Shaping a minibinder against a Bacillus glutaredoxin

A phenylalanine sits in a loop of the target, a glutaredoxin family protein from Bacillus, with a proline on one side and a cysteine on the other. Variants of a 94-residue minibinder were compared on the surface around this ring. All structures and outcomes described here were computed, and none was measured in the lab.

Target sequence: MKIKEVIIYTNPFCMPCIWVKNWLDSKKINYAEKVIVDNEENFNELKTLNSEGTPTIRVSYEDGTEEIIIGYLVDKLEKVFHIK

Starting binder sequence: SRLLRRLRRKIRRFRELQAIEDLSEEEKDEMIEVLGDIVDLVRRIGVGSTELQELADEIDVVRESMEFEEVSKEQLRIASRFIEMAEEAIEAAQ

In silico complex, binder last:
């Protein structure tokens, strides 16, 4: 199924958040960053996803389904983005 | 409760330090220690609260960055915002 949107929820001082962004950049994957402290909606979205923290990567598909990756998990990132 | 009164006292001290225009090295060290105390208290008050555990972790991320970088107004602003969110979450749980 085609990926519609990739969102990463971050804290600006979080090193694993930096590692995920670098990984996504290196694979030329487009994403939007939501800094969780910038407004209450960003943090509330993270709570709605039942995430325990940053980074959280939300991959939305065109069929309305989603994949949620919590943390810098390269094996899961490779699987979700179909990278060997 | 004793934990909550201690937390309020530490937050007050954090805000006093935050208001200083040019922190001395001793005041920077105290800031890092005070933030560590706040993290510990939020975790203890927030036993059973995923939200409070996450907020404590996010404050601790900012605190740790102060050990590797020059203490900046942006770090203090972001730590303050997470602390405010933790206060609101604790109050909502009353």
């Amino acid at each position: 199924m085609k990926i519609k949107e990739v969102i990463i929820y971050t804290n600006p001082f979080c090193m694993p958040c930096i590692w995920v962004k670098n990984w996504l950049d290196s694979k030329k994957i487009n994403y939007a960053e939501k800094v969780i402290v910038d407004n209450e909606e960003n943090f509330n979205e993270l709570k709605t996803l039942n995430s325990e923290g940053t980074p959280t990567i939300r991959v939305s598909y065109e069929d309305g389904t989603e994949e949620i990756i919590i943390g810098y998990l390269v094996d899961k990132l490779e699987k979700v983005f179909h990278i060997k | 409760s004793r934990l909550l009164r201690r937390l309020r006292r530490k937050i007050r001290r954090f805000r006093e330090l935050q208001a200083i225009e040019d922190l001395s090295e001793e005041e920077k060290d105290e800031m890092i220690e005070v933030l560590g105390d706040i993290v510990d208290l939020v975790r203890r008050i927030g036993v059973g609260s995923t939200e409070l555990q996450e907020l404590a972790d996010e404050i601790d991320v900012v605190r740790e960055s102060m050990e590797f970088e020059e203490v900046s107004k942006e770090q203090l602003r972001i730590a303050s915002r997470f602390i405010e969110m933790a206060e609101e979450a604790i109050e909502a749980a009353q």

The ring, target F13, was surrounded by binder V61, V62 and S65 from helix 3 and E74 and Q75 from helix 4. Helix 3 also reached a target helix bearing F43, L46 and K47. Each round made substitutions in the parent, meaning the best design so far.

In round 1, E54L in helix 3 was predicted to boost binding greatly, and it became the parent. The glutamate had lain against target F43 and E52, whereas leucine touched F43 and L46. Trading a negative charge beside an acidic residue for a hydrocarbon probably suited this greasy patch.

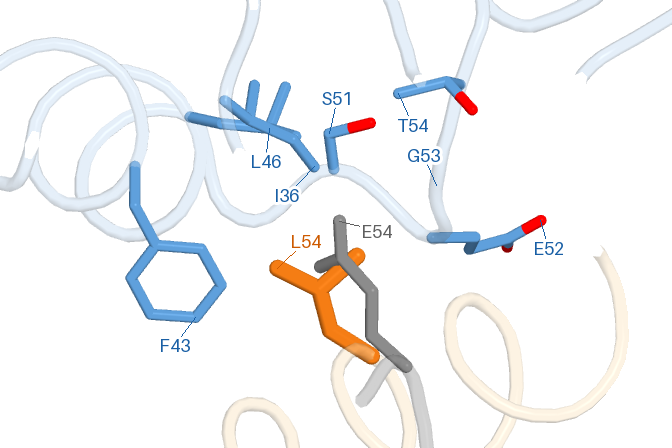
E54L near target F43, L46 and E52, with the old side chain in gray, the new one in orange and target residues in blue. Here and below, any dashes link polar atoms that lie close in one sampled model; a bond that most other predictions lack is treated as absent in the text.

Round 2 tried E74M+I78Q in helix 4, which ranked far worse. Both original residues had touched target F13, and the isoleucine also met P12 and V37. The variant could not be placed reliably on the target. A polar amide may fit poorly among those nonpolar groups, but neither substitution was tested alone.

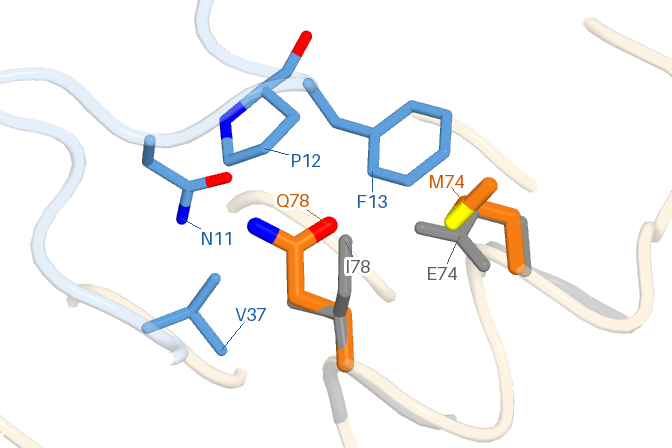
E74M+I78Q laid onto the parent's pose, near target P12, F13 and V37.

V61H, in round 3, was expected to enhance affinity and was carried forward. In the parent, this helix 3 valine touched only target C14. Histidine kept that contact, reached P16, and hydrogen bonded to both the backbone and side chain of target T54. A ring with polar nitrogens seems well matched to a spot offering both packing and hydrogen bonds.

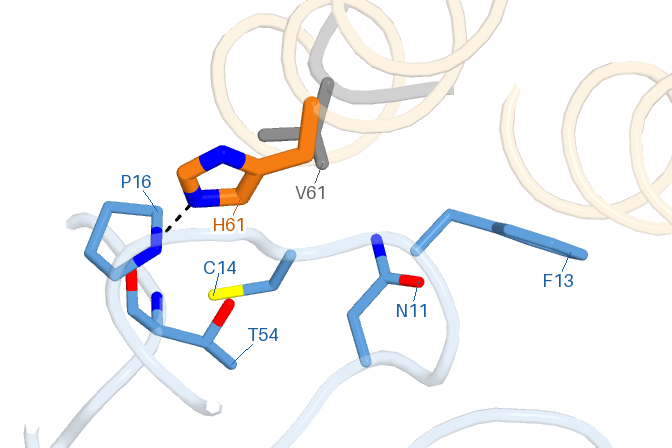
V61H beside target C14, P16 and T54.

Round 4, Q75V in helix 4, was predicted to weaken binding sharply. Glutamine had rested against target F13, and with valine no dependable binding arrangement emerged. The short, branched side chain may have failed to reach the ring, though that contact alone hardly explains so large a loss.

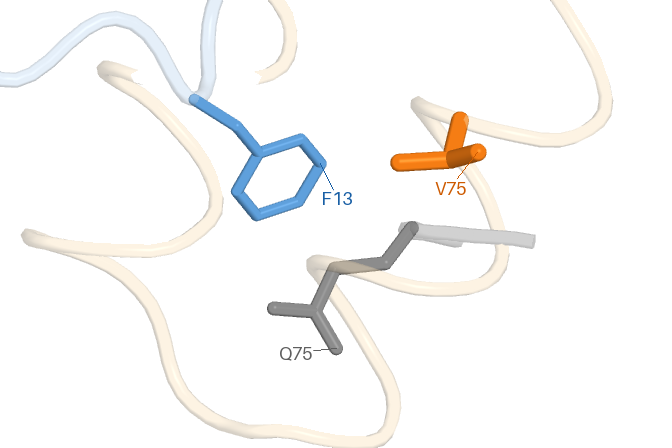
Q75V overlaid on the parent's pose, next to target F13.

With E58W in round 5, the design ranked far worse. This helix 3 glutamate had hydrogen bonded to target N11 and T54, including the T54 backbone, while leaning on I36. The tryptophan variant's placement was uncertain. Its bulky ring probably could not reproduce the network made by a compact carboxylate.

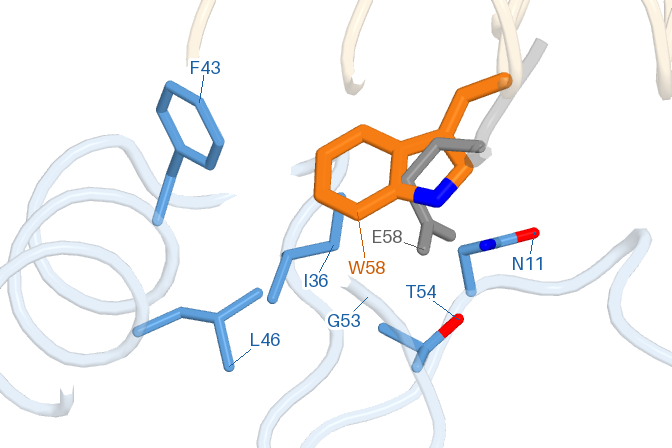
E58W among target N11, I36 and T54.

In round 6, E51D in helix 3 was expected to reduce affinity. Aspartate preserved the salt bridge to target K47 but no longer packed against that lysine, and binder H61 lost its bond to the target T54 side chain. Charge alone was apparently not enough, and glutamate's extra methylene may have mattered.

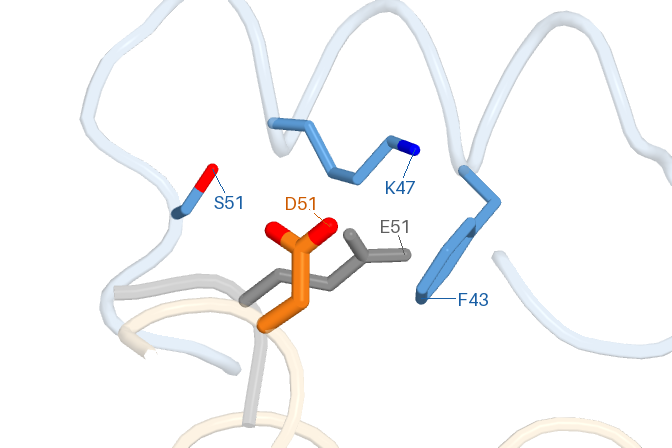
E51D with target F43, K47 and S51.

E51S, in round 7, also ranked worse. Serine only grazed target F43 and K47, giving up the salt bridge, and the same binder H61 bond disappeared. Taken with the aspartate result, this suggested that the position needs both reach and negative charge.

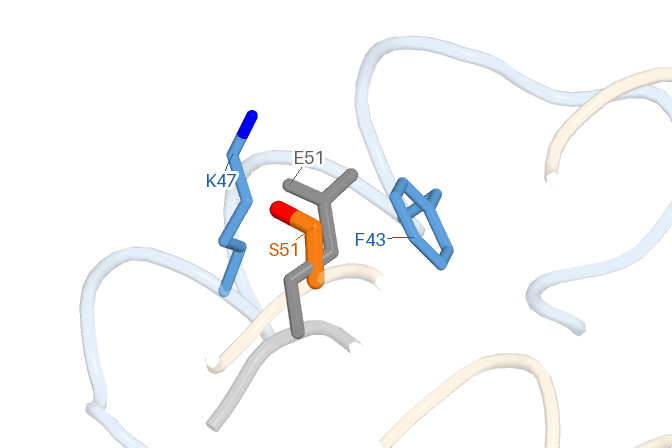
E51S near target F43 and K47.

Round 8 brought L54Q, predicted to diminish binding substantially. The parent's leucine nestled against target F43, L46, E52 and G53. Glutamine retained E52 and hydrogen bonded to the backbone of target S51, but let go of both hydrophobic residues. Binder H61 also lost target P16 and a bond to T54. The new hydrogen bond seemed a poor trade.

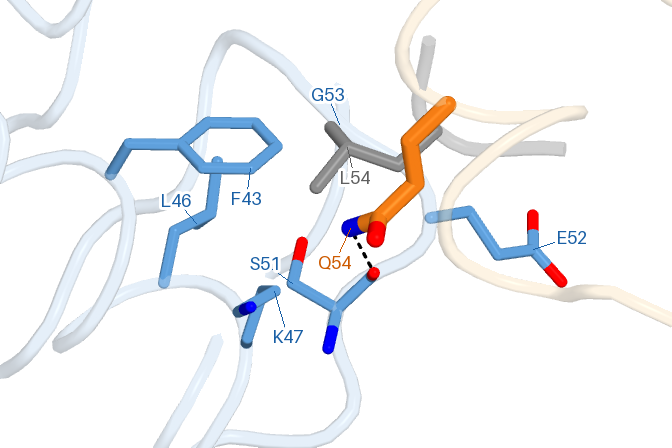
L54Q among target F43, L46, S51 and E52.

For E58K in round 9, the prediction was much weaker binding. No trustworthy pose replaced the one in which glutamate bonded to target N11 and T54. Lysine reverses the charge and its ammonium group cannot accept hydrogen bonds, so, like tryptophan, it probably left those partners unsatisfied.

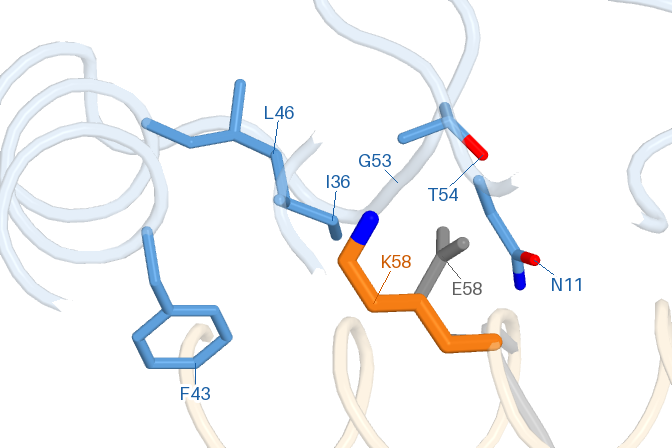
E58K laid onto the parent's pose, near target N11, I36 and T54.

L54N ranked worse in round 10. Asparagine stayed against target E52 and G53 but lost leucine's contacts with F43 and L46, again pointing to a need for nonpolar packing. The contacts did not clearly explain why it cost less than glutamine, although binder H61 held on to target P16 this time.

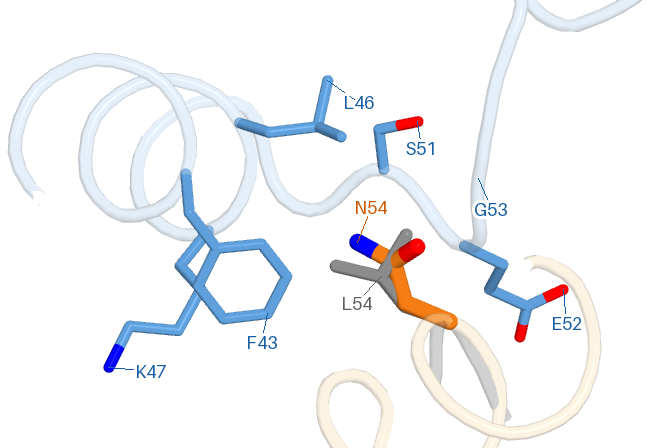
L54N beside target F43, L46, E52 and G53.

Round 11 tested L54F, which was expected to reduce affinity greatly. Phenylalanine kept all of leucine's target partners and added I36. Elsewhere, however, binder T50 and E51 stopped packing against target N50 and K47 respectively, and binder H61 lost a bond to target T54. The larger ring may have nudged helix 3 out of place.

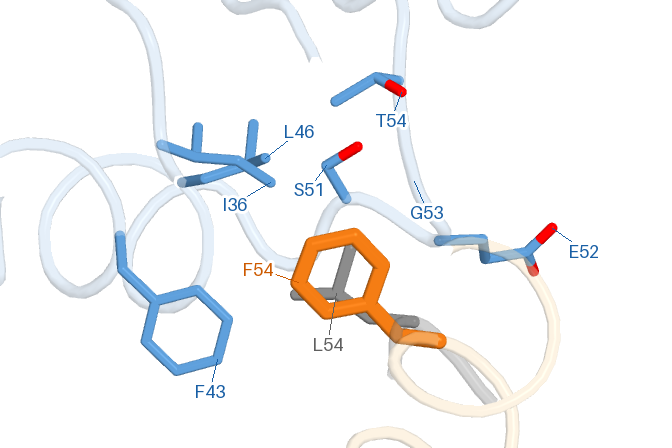
L54F with target I36, F43 and L46.

In round 12, E51G+L54V was predicted to weaken binding. Glycine gave up the salt bridge to target K47, while valine touched target F43 and E52 but fell short of L46 and G53. Both side chains had shrunk, and the loss could not be assigned to either alone.

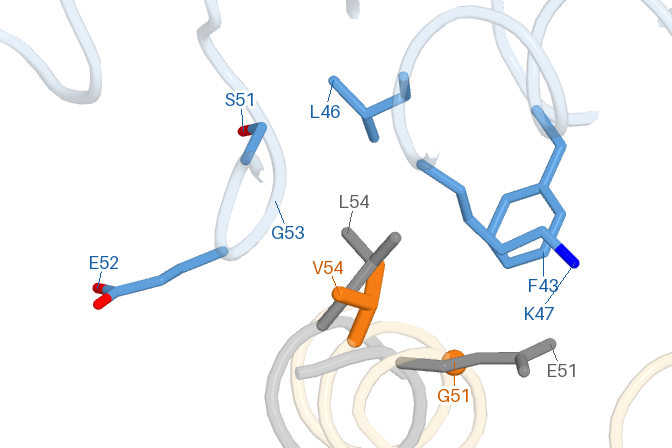
E51G+L54V near target F43, L46, K47 and E52.

L54E restored the starting residue in round 13 and ranked far worse. Glutamate still met target F43, E52 and G53 but missed L46, and binder H61 lost target P16 and its bond to the T54 backbone. As in the first round, an acid appeared ill suited to a hydrophobic patch bordered by another acid.

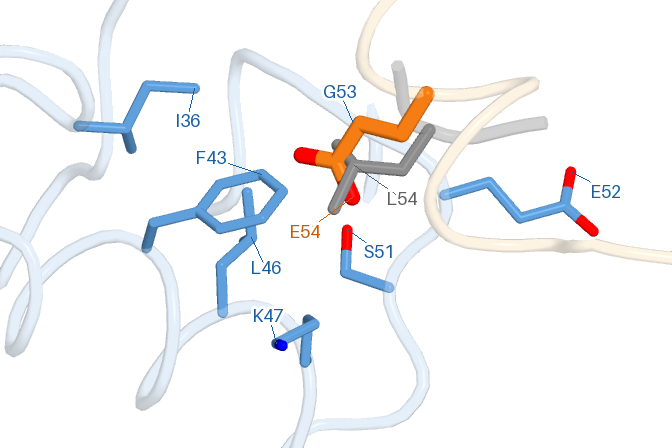
L54E among target F43, L46, E52 and G53.

Round 14 introduced D57N+I78V, which was predicted to strengthen binding and became the new parent. In helix 3, aspartate had touched target G53, whereas asparagine hydrogen bonded to the backbone of target E52. In helix 4, valine kept isoleucine's contacts with target F13 and V37 but not P12. An amide can donate a hydrogen bond and removes a charge near E52, a plausible benefit, but the two substitutions were never separated.

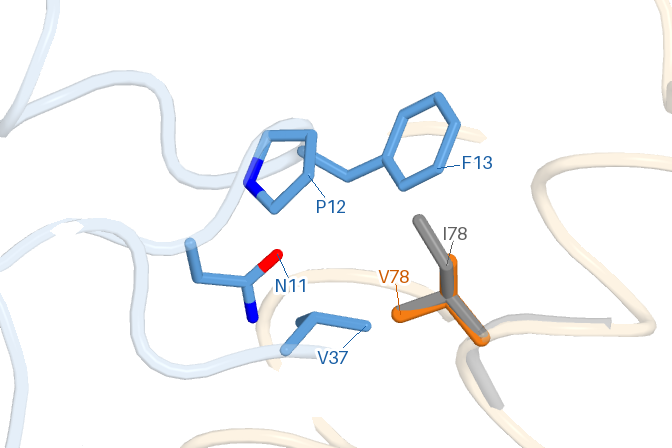
I78V beside target P12, F13 and V37.

T50S+V78Y, in round 15, was predicted to diminish binding. The helix 3 threonine had packed against and hydrogen bonded to target N50, which serine merely brushed. Tyrosine added target P12 to valine's partners, while binder Q53 lost touch with target E52. Either the looser hold on N50 or the bulk of tyrosine could have been responsible.

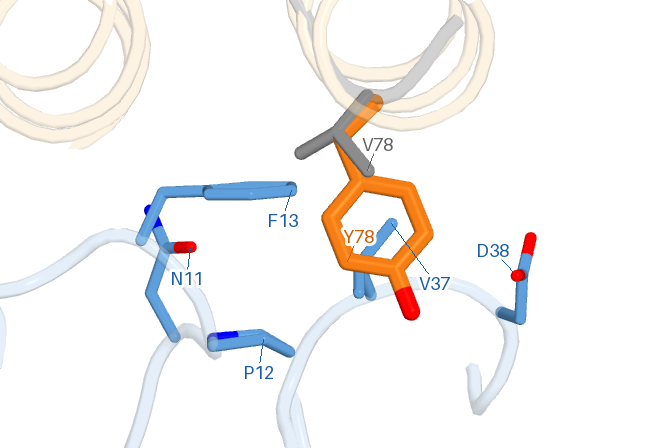
V78Y with target P12, F13 and V37.

In round 16, R81G in helix 4 left the ranking essentially unchanged, and the parent was retained. Arginine had only skimmed target D38, and glycine made no consistent contact. The position appeared to contribute little in this parent.

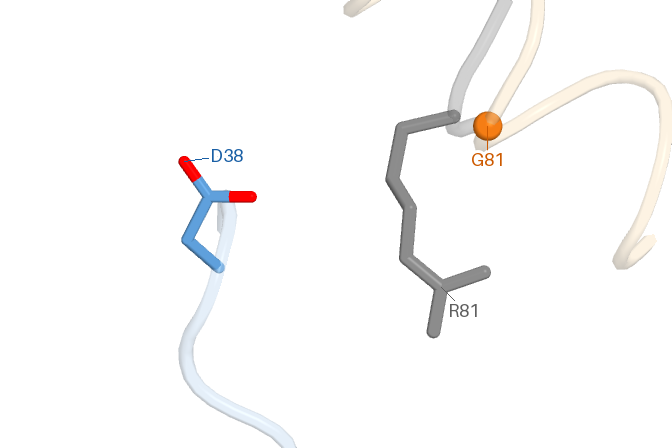
R81G near target D38.

Round 17 made Q75I+F82Y in helix 4, a pair expected to reduce affinity severely. Glutamine had contacted target F13, and phenylalanine had lain against target N11, I36 and V37. The variant found no convincing position on the target. A branched residue at binder position 75 echoed Q75V, but the added tyrosine hydroxyl could also have been at fault.

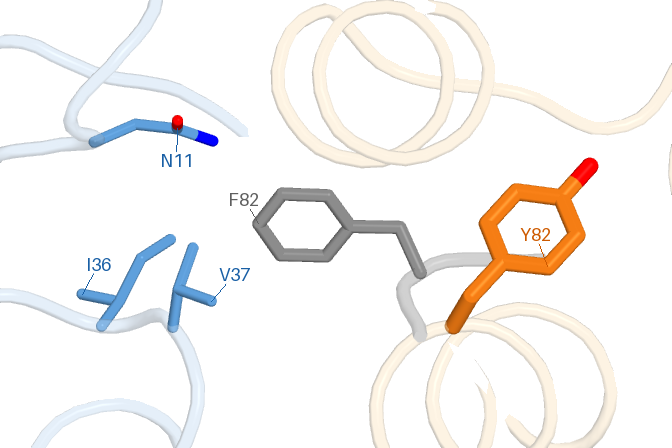
F82Y among target N11, I36 and V37.

The best design overall came from round 14. It carried E54L+D57N+V61H+I78V, ranked far better than the start, and had a confidently predicted interface.

Final binder sequence: SRLLRRLRRKIRRFRELQAIEDLSEEEKDEMIEVLGDIVDLVRRIGVGSTELQLLANEIDHVRESMEFEEVSKEQLRVASRFIEMAEEAIEAAQ

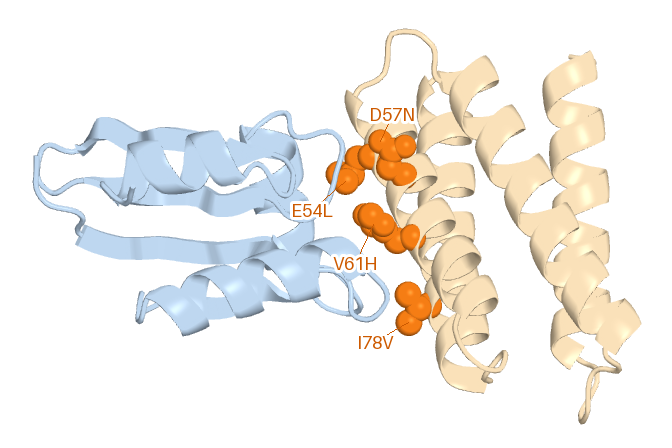
The whole final complex, with the target in pale blue, the binder in pale orange and side chains that differ from the start as orange spheres.

Against this target, the predictions favored a helix 3 that combined closely fitted packing with hydrogen bonds. That meant leucine at binder position 54 against target F43 and L46, glutamate at 58 bonding to target N11 and T54, and histidine at 61 reaching target C14, P16 and T54. Position 51 did best with glutamate, long enough to both pack and pair with target K47. Asparagine at 57 and valine at 78 were favored as a pair. On helix 4, the best design kept Q75 against target F13 and the nonpolar V78 and F82 against target V37.

The predictions argued against polar or aromatic residues at binder position 54, a bulky or positive residue at 58, a shorter side chain at 51, and branching close to the backbone at 75. They seemed to reward side chains that fitted their own site while leaving neighboring contacts intact, more than those that simply touched more of the target.